Side-chain swaps in a nanobody modeled against an Hpt domain-containing protein

The target is an Hpt domain-containing protein from Thalassospira lucentensis.

Target sequence: MGLLDRSRFDEMSSALGKDQFAMLIELLPASYQEERAKILKAIEDKDHETFHRAAHTIKGMAGNMAAEDLAEYARSLETYDGAFDEEVHASIAELDRLNEQTVAAMHAALRG

Starting nanobody, numbered sequentially rather than by an antibody scheme: QVQLQESGGGLVQAGGSLRLSCTYSGQTSTVKRVGWFRQAPGKERETVATIIFSNGKTQYADAVKGRFTISRDNAKDTVYLEMNSLKPEDTAVYYCASVTLTSGPAFVFNWGQGTQVTVSS

Modelled complex:
Amino acid sequence: MGLLDRSRFDEMSSALGKDQFAMLIELLPASYQEERAKILKAIEDKDHETFHRAAHTIKGMAGNMAAEDLAEYARSLETYDGAFDEEVHASIAELDRLNEQTVAAMHAALRG
Amino acid sequence: QVQLQESGGGLVQAGGSLRLSCTYSGQTSTVKRVGWFRQAPGKERETVATIIFSNGKTQYADAVKGRFTISRDNAKDTVYLEMNSLKPEDTAVYYCASVTLTSGPAFVFNWGQGTQVTVSS
């Protein structure tokens, strides 16, 4: 397991072609920010359902792009039933870090 | 789930201008990005311009920077490509495409049928 499954990533790039693949890579960080905003609102509102749905969306987007570490971390949040306390905020900070590392890895993989 | 229709193509003299429209319909709230692409005879399809809906970020091919502008009218579910200072090498079929994020979730591409732009010298 790693930031990217390079074999899957390269197969997707080949199968979609460079035009379509480029549209996805730049979209992932933008879509992440939309879901992150929903997570923060869900924490404020103590709304576990919205929290789970946003985490599920991040898991799906990351998995769609062969970003295995990010998808696995999002999966752990998708099933989180605990209180919205400082531990959950630390988890969101880690999700942010993984997303940033993932995007950097995707750009590096495109360069070869 | 999302359908796209281009309009606004046609014949124009070099140095002229055209505005293309891409209207999307169906489950339009799922649309996250739209791009304009073009394909000239015997050439590969290439990206012209794209816009990400959540943050408004645009990207342009080098060949069109400063001459073409992509924009969005959210109220009309429409993305425009304003093409100025047109050159014969801009002659192509122009397509719009969208990326939607489904409930699966999955990113899904949708393509329009294309509109011809011909720039005469």
């Amino acid at each position: 397991m790693g930031l990217l499954d390079r074999s899957r990533f390269d197969e997707m790039s080949s199968a979609l072609g460079k035009d379509q693949f480029a549209m996805l890579i730049e979209l992932l960080p933008a879509s992440y920010q939309e879901e992150r905003a929903k997570i923060l609102k869900a924490i404020e509102d103590k709304d576990h359902e919205t929290f789970h749905r946003a985490a599920h969306t991040i898991k799906g987007m990351a998995g769609n792009m062969a970003a295995e570490d990010l998808a696995e971390y999002a999966r752990s949040l998708e099933t989180y039933d605990g209180a919205f306390d400082e531990e959950v905020h630390a988890s969101i900070a880690e999700l942010d870090r993984l997303n940033e590392q993932t995007v950097a890895a995707m750009h590096a993989a495109l360069r070869g | 789930q999302v359908q796209l229709q281009e309009s606004g193509g046609g014949l124009v003299q070099a140095g002229g201008s055209l505005r293309l429209s891409c209207t999307y319909s169906g489950q339009t709230s799922t649309v996250k990005r739209v791009g304009w692409f073009r394909q000239a005879p015997g050439k590969e399809r290439e990206t012209v311009a794209t816009i990400i809906f959540s943050n408004g970020k645009t990207q342009y091919a080098d060949a069109v920077k400063g001459r073409f502008t992509i924009s969005r009218d959210n109220a009309k579910d429409t993305v425009y490509l304003e093409m100025n200072s047109l050159k014969p090498e801009d002659t192509a079929v122009y397509y719009c495409a969208s990326v939607t994020l489904t409930s699966g979730p999955a990113f899904v591409f949708n393509w329009g049928q294309g509109t011809q732009v011909t720039v005469s010298s």

The structures are computed, so every effect on binding is a prediction, not a measurement.

In round 1, F107L is predicted to impair binding severely relative to the starting design. Phe107, in the binder's CDR3, lies against target Leu24, Leu27 and Met61, and its backbone hydrogen-bonds to target Asn64. The leucine variant cannot be placed reliably, which suggests that the smaller side chain fills this hydrophobic patch poorly.

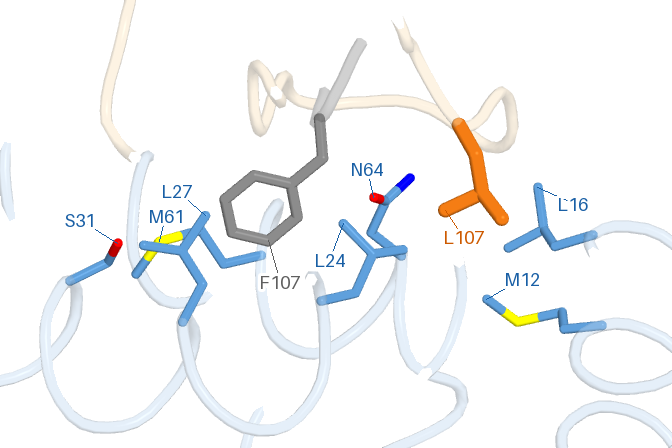
F107L laid onto the earlier pose, with the old side chain gray, the new one orange and target residues, including Leu24, Leu27 and Met61, blue. Dashes in these pictures mark polar contacts in a single prediction; some don't hold up in repeat predictions, and the text doesn't count them.

Round 2 tries N55Y in CDR2, which the calculation strongly disfavors. Asn55 only grazes target Ala30, whereas tyrosine rests against it, and the backbone hydrogen bond to target Asn64 passes from binder Phe107 to Pro105. These small changes do not explain so large a setback.

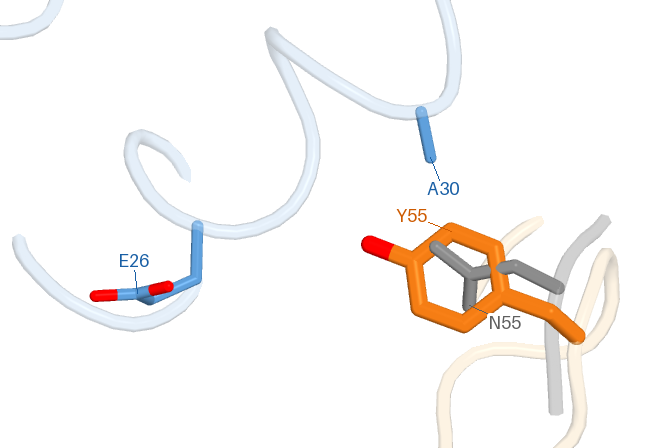
N55Y beside target Glu26 and Ala30.

In round 3, R33T/S54R greatly underperforms in silico. Arg33 in CDR1 lies across target Met23 and Leu27 and hydrogen-bonds to the Met23 backbone, while Ser54 in CDR2 touches target Glu34. The variant has no dependable pose. Threonine may be too short to replace the arginine contacts, but neither swap is tested alone.

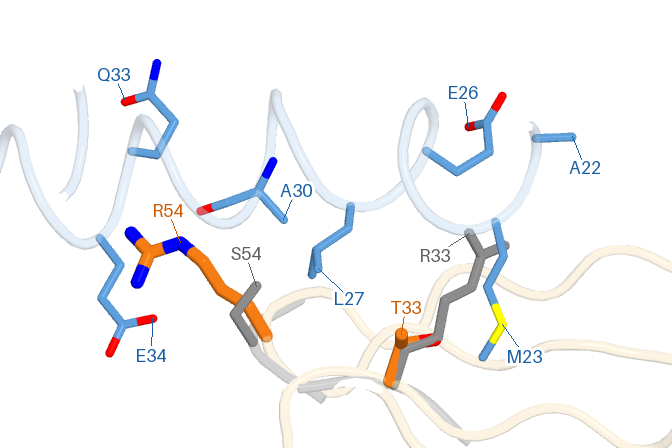
R33T/S54R with target Met23, Leu27 and Glu34.

With Q59K in round 4, predicted affinity is essentially unchanged. Lysine turns a marginal CDR2 contact with target Glu26 into packing and a salt bridge, and binder Thr50 gains contact with target Met23. The cost of desolvating the charges may cancel their attraction. The starting design remains the running best.

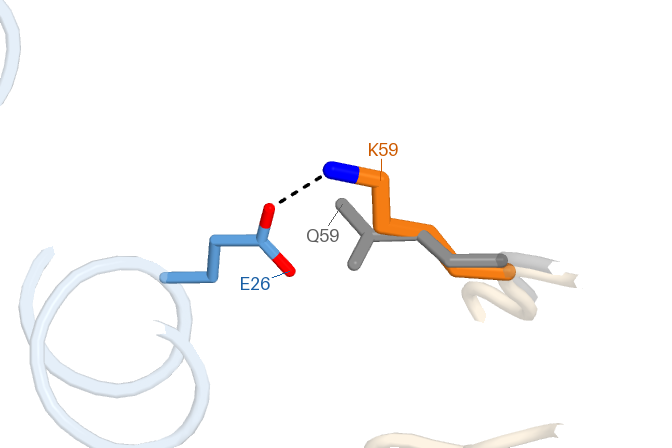
Q59K next to target Glu26.

Round 5 introduces S54Y/P105F, which far outperforms the starting design in silico and becomes the running best. Tyr54 keeps the serine's contact with target Glu34 and extends to target Gln33. In CDR3, Phe105 covers target His56, Thr57 and Gly60 as proline does, and adds Met61. The backbones of binder Gly104 and Phe105 now bond to target Asn64 in place of Phe107, which gains contact with target Ser31. The larger rings plausibly bury more helix surface, although the credit cannot be divided between them.

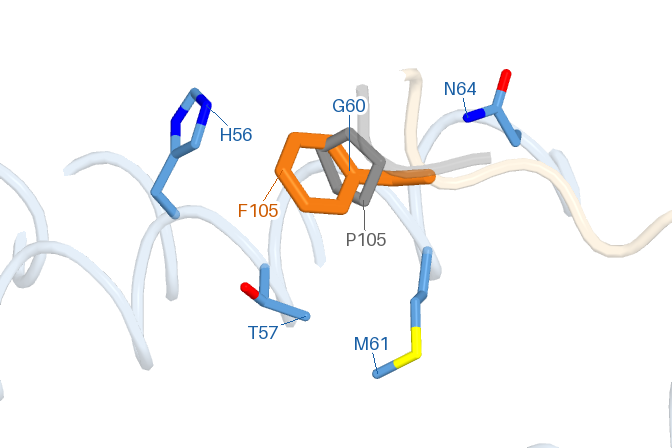
P105F against target His56, Thr57, Gly60, Met61 and Asn64.

In round 6, F107I makes the design much less likely to bind, by the model. Phenylalanine spans target Leu24, Leu27, Ser31 and Met61, but isoleucine reaches only Leu24 and Asn64, and binder Gly104 loses its hydrogen bond. As with leucine, a branched aliphatic group seems a poor substitute for the broad ring.

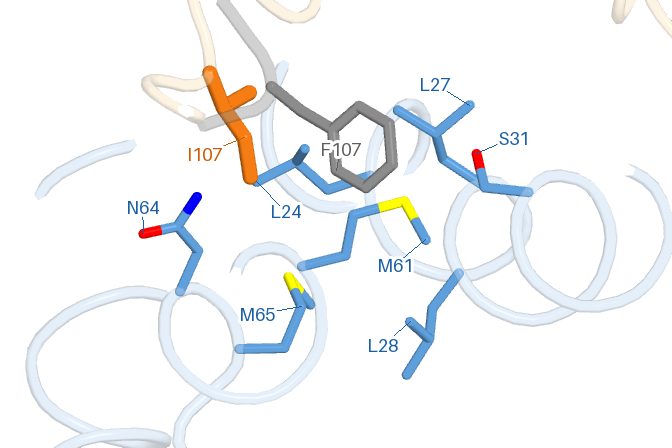
F107I among target Leu24, Leu27, Ser31, Met61 and Asn64.

R33L, in round 7, is predicted to improve binding and is carried forward. Leucine keeps the contact with target Leu27 while giving up arginine's packing and hydrogen bond with target Met23, as well as its salt bridge to target Glu26. Binder Lys57 now pairs with Glu26, and binder Thr47 and Ile52 reach target Met23 and Ala30, respectively. A likely reading is that an uncharged residue suits this largely hydrophobic spot, particularly when a neighbor can supply the salt bridge.

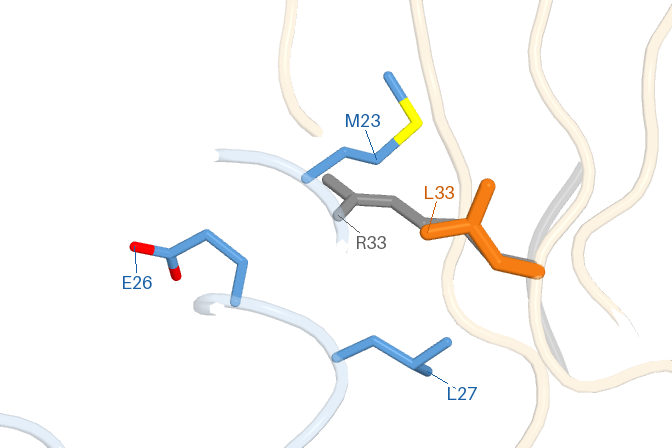
R33L with target Met23, Glu26 and Leu27.

Round 8 combines I52V/Y54N, and predicted affinity is far lower than for the running best. Ile52 sits against target Leu27 and Ala30, which valine, one carbon smaller, scarcely reaches. Asn54 hydrogen-bonds to the Ala30 backbone and still touches target Glu34, but no longer target Gln33. Both swaps thin the CDR2 packing, so either could be responsible.

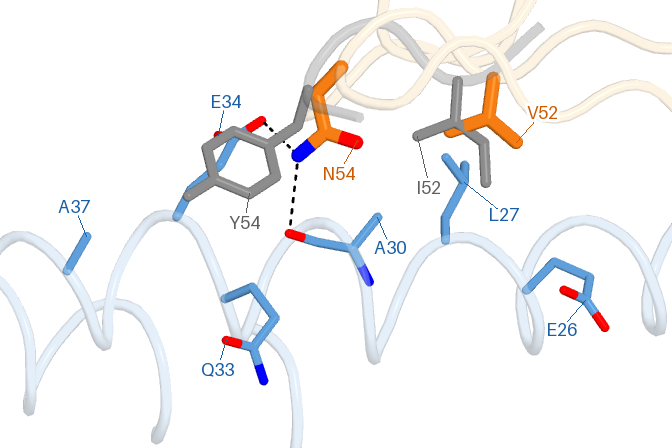
I52V/Y54N facing target Leu27, Ala30, Gln33 and Glu34.

In round 9, Y54N/A106D is heavily disfavored by the calculation. Asn54 forms hydrogen bonds to target Glu34 and the Ala30 backbone, again without tyrosine's contact with target Gln33. Binder residue 106 only brushes target Asn64 as either alanine or aspartate. The new bonds apparently fail to offset the lost ring, the added charge or both.

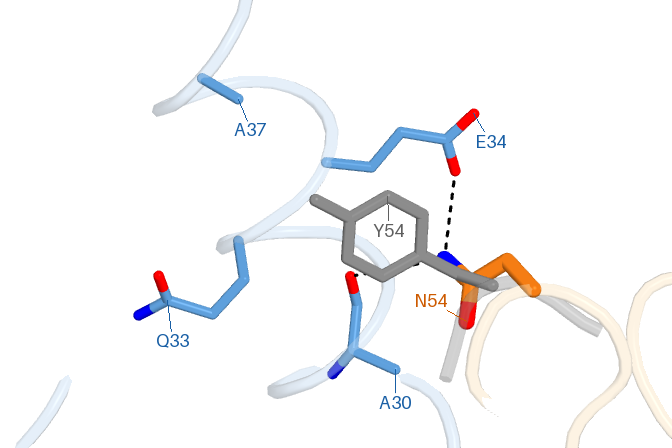
Y54N near target Ala30, Gln33 and Glu34.

The swaps of round 10, Y54W/L101I, underperform in silico by a wide margin. Tryptophan contacts target Ala30 and Gln33, leaving the Glu34 that tyrosine covers. Ile101 in CDR3 touches target Met61 just as leucine does, but binder Lys32 comes away from target Leu27, and binder Thr47 and Thr50 from target Met23. One or both new shapes may shift how the nanobody sits.

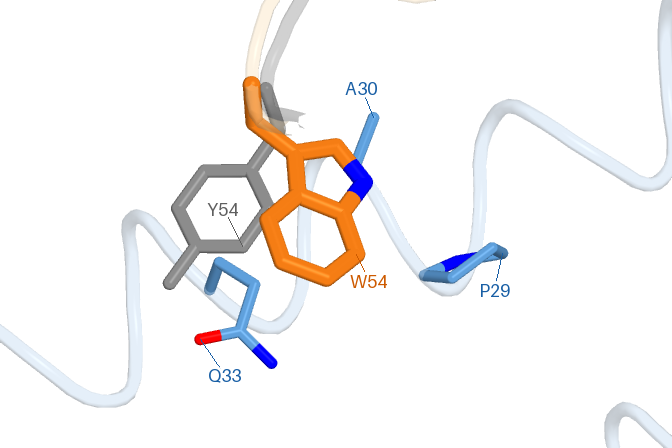
Y54W with target Pro29, Ala30 and Gln33, the old binder laid onto the new pose.

Round 11 tests Y54L alone, and it is predicted to impair binding sharply. Leucine touches target Ala30 and Glu34 but misses target Gln33. Binder Leu33 also loses target Leu27, and binder Ile52 loses Ala30. This single swap shows that position 54 matters to the prediction, and it suggests that hydrophobicity is not enough without tyrosine's shape or reach.

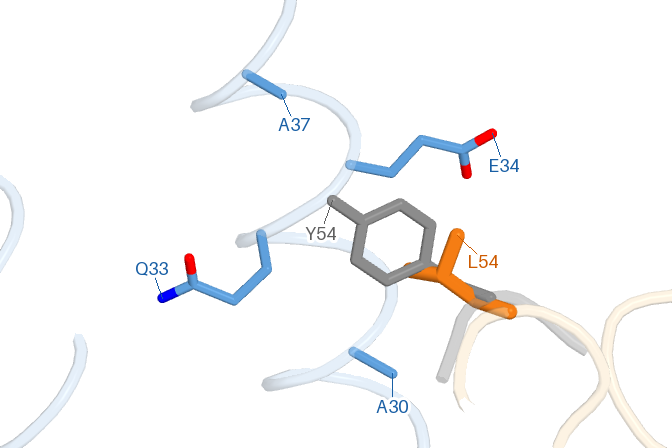
Y54L beside target Ala30, Gln33, Glu34 and Ala37.

Round 12 pairs Y54L/L101I, giving a design that is far less likely to bind, by the model. No reliable pose emerges, so what becomes of the contacts with target Gln33, Glu34 and Met61 is unknown. Y54L could account for the result by itself, leaving the effect of Ile101 unresolved.

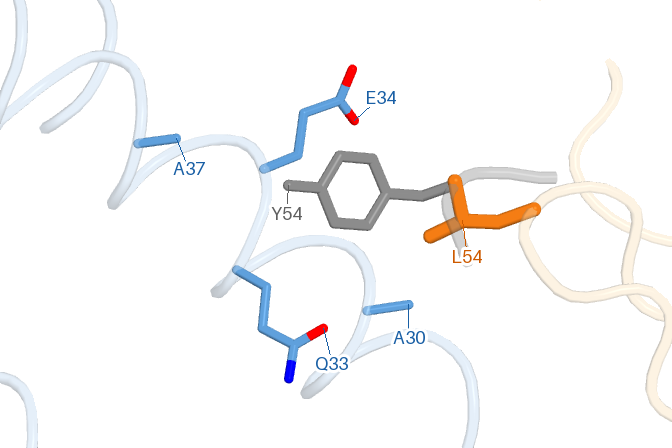
Y54L in the double swap, with target Ala30, Gln33, Glu34 and Ala37.

For L33I/Y54H in round 13, predicted affinity is much lower. The variant again lacks a trustworthy placement. Isoleucine moves the branch point of the residue facing target Leu27, and histidine offers target Gln33 and Glu34 a smaller, more polar ring, but there are no new contacts to show which change matters.

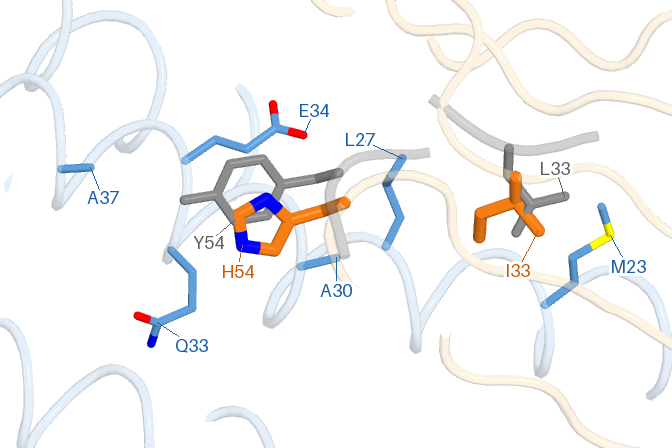
L33I/Y54H with target Met23, Leu27, Gln33 and Glu34.

In round 14, L33Q/F105N is favored by the calculation and becomes the running best. Binder Gln33 keeps leucine's contact with target Leu27 and regains the packing and hydrogen bond that arginine makes with target Met23, now without a charge. Asn105 gives up target His56 but retains Thr57, Gly60 and the backbone bond to Asn64. In the framework, Phe37 gains target Gln20, and Thr47 trades target Met23 for packing and a backbone hydrogen bond with target Asp19. The contacts make glutamine a plausible source of the gain, though the two swaps are not separated.

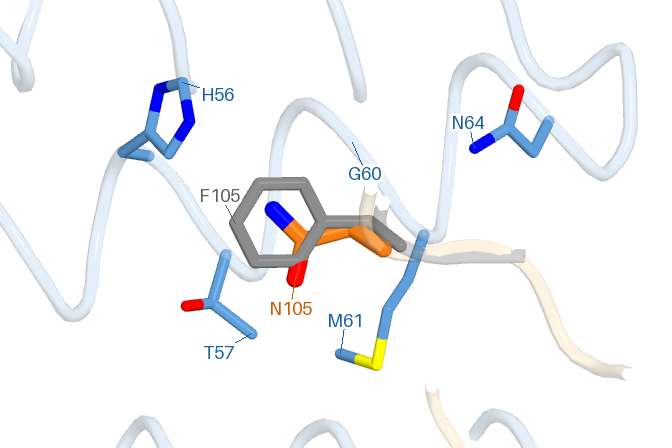
F105N against target His56, Thr57, Gly60 and Asn64.

G104Y/F107M, in round 15, greatly underperforms the running best in silico. Tyr104 finds no stable contact and forfeits glycine's backbone bond to target Asn64. Met107 keeps target Leu24 and Met61 and adds Asn64, but loses the ring's contacts with Leu27, Leu28 and Met65. New hydrogen bonds elsewhere, to target Gln20, Glu26 and His56, do not compensate. The loop may need glycine's flexibility, phenylalanine's coverage or both.

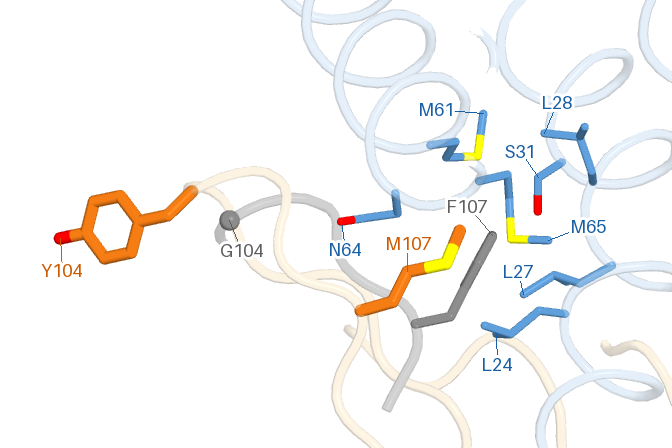
G104Y/F107M with target Leu24, Leu27, Leu28, Met61, Asn64 and Met65.

Round 16 makes the swap T50Q, which is about neutral in the calculation and is not kept. Both side chains rest against target Met23, while binder Ile52 loses contact with target Ala30. This CDR2 position appears to tolerate the longer amide without profiting from it.

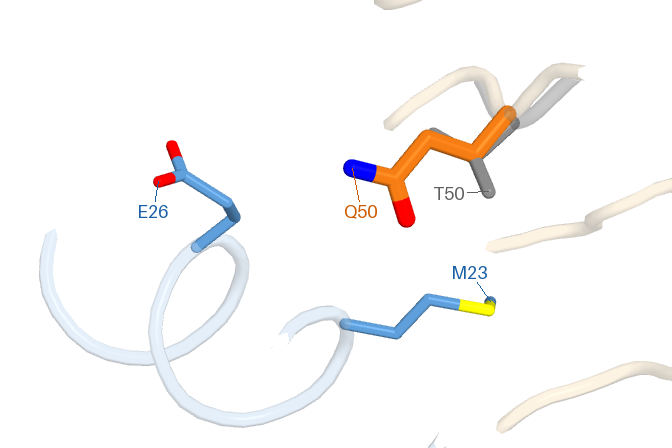
T50Q near target Met23 and Glu26.

In round 17, I52Y/Y54F is predicted to impair binding greatly. Tyr52 keeps target Glu26 and Leu27 but loses Ala30, whereas Phe54 touches the same residues as the tyrosine it replaces. Hydrogen bonds disappear between binder Gln33 and target Met23, and between the binder Thr47 backbone and target Asp19. Extra bulk at 52 may displace the binder, but a role for the missing hydroxyl at 54 cannot be excluded.

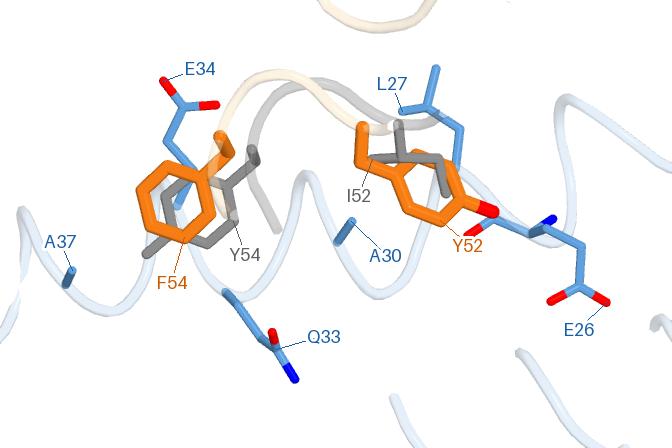
I52Y/Y54F facing target Glu26, Leu27, Ala30, Gln33 and Glu34.

With L101Y in round 18, predicted affinity is lower, and the running best stands. Tyrosine preserves leucine's packing with target Met61 and adds a hydrogen bond to its backbone. However, binder Gly104 loses its bond to target Asn64, and framework Phe37 and Thr47 lose packing with target Gln20 and Asp19. The larger residue seems to fit at the expense of other contacts.

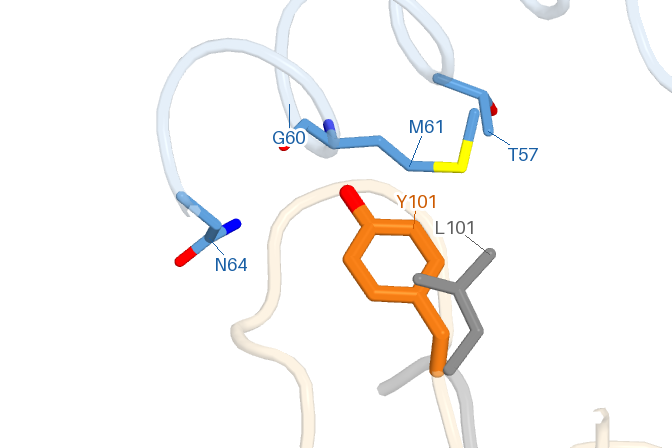
L101Y beside target Thr57, Gly60, Met61 and Asn64.

The best design overall comes from round 14, carries R33Q/S54Y/P105N relative to the start and far outperforms it in silico, with a confidently modeled interface: QVQLQESGGGLVQAGGSLRLSCTYSGQTSTVKQVGWFRQAPGKERETVATIIFYNGKTQYADAVKGRFTISRDNAKDTVYLEMNSLKPEDTAVYYCASVTLTSGNAFVFNWGQGTQVTVSS

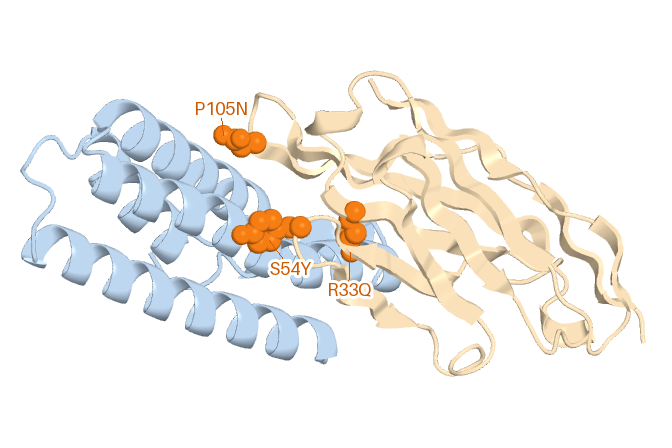
The final complex, with the target pale blue, the binder pale orange and the side chains of R33Q/S54Y/P105N as orange spheres.

The predictions favor a binder that covers the hydrophobic helical surface formed by target Met23, Leu24, Leu27, Leu28, Met61 and Met65. Phenylalanine at binder position 107 is central, supported by Val99, Leu101 and Phe109. At binder position 33, uncharged leucine is preferred to arginine, and the best design uses glutamine, which both packs and bonds to the target backbone. In CDR2, the favored arrangement is Ile52 against target Leu27 and Ala30, with Tyr54 across target Gln33 and Glu34.

Around this core, the favored model pairs binder Lys32 and Lys57 with target Glu34 and Glu26, binder Thr47 with target Asp19, and the backbones of binder Gly104 and Asn105 with target Asn64. Position 105 need not be aromatic. The calculations argue against aliphatic replacements for Phe107, leucine at 54 and tyrosine at 55 or 101. Other replacements for Tyr54, resizing Ile52, enlarging Gly104 and beta-branched residues at 33 are also disfavored, though only tested in pairs. Added hydrogen bonds or salt bridges are not in themselves expected to improve binding, especially when they come at the cost of central packing.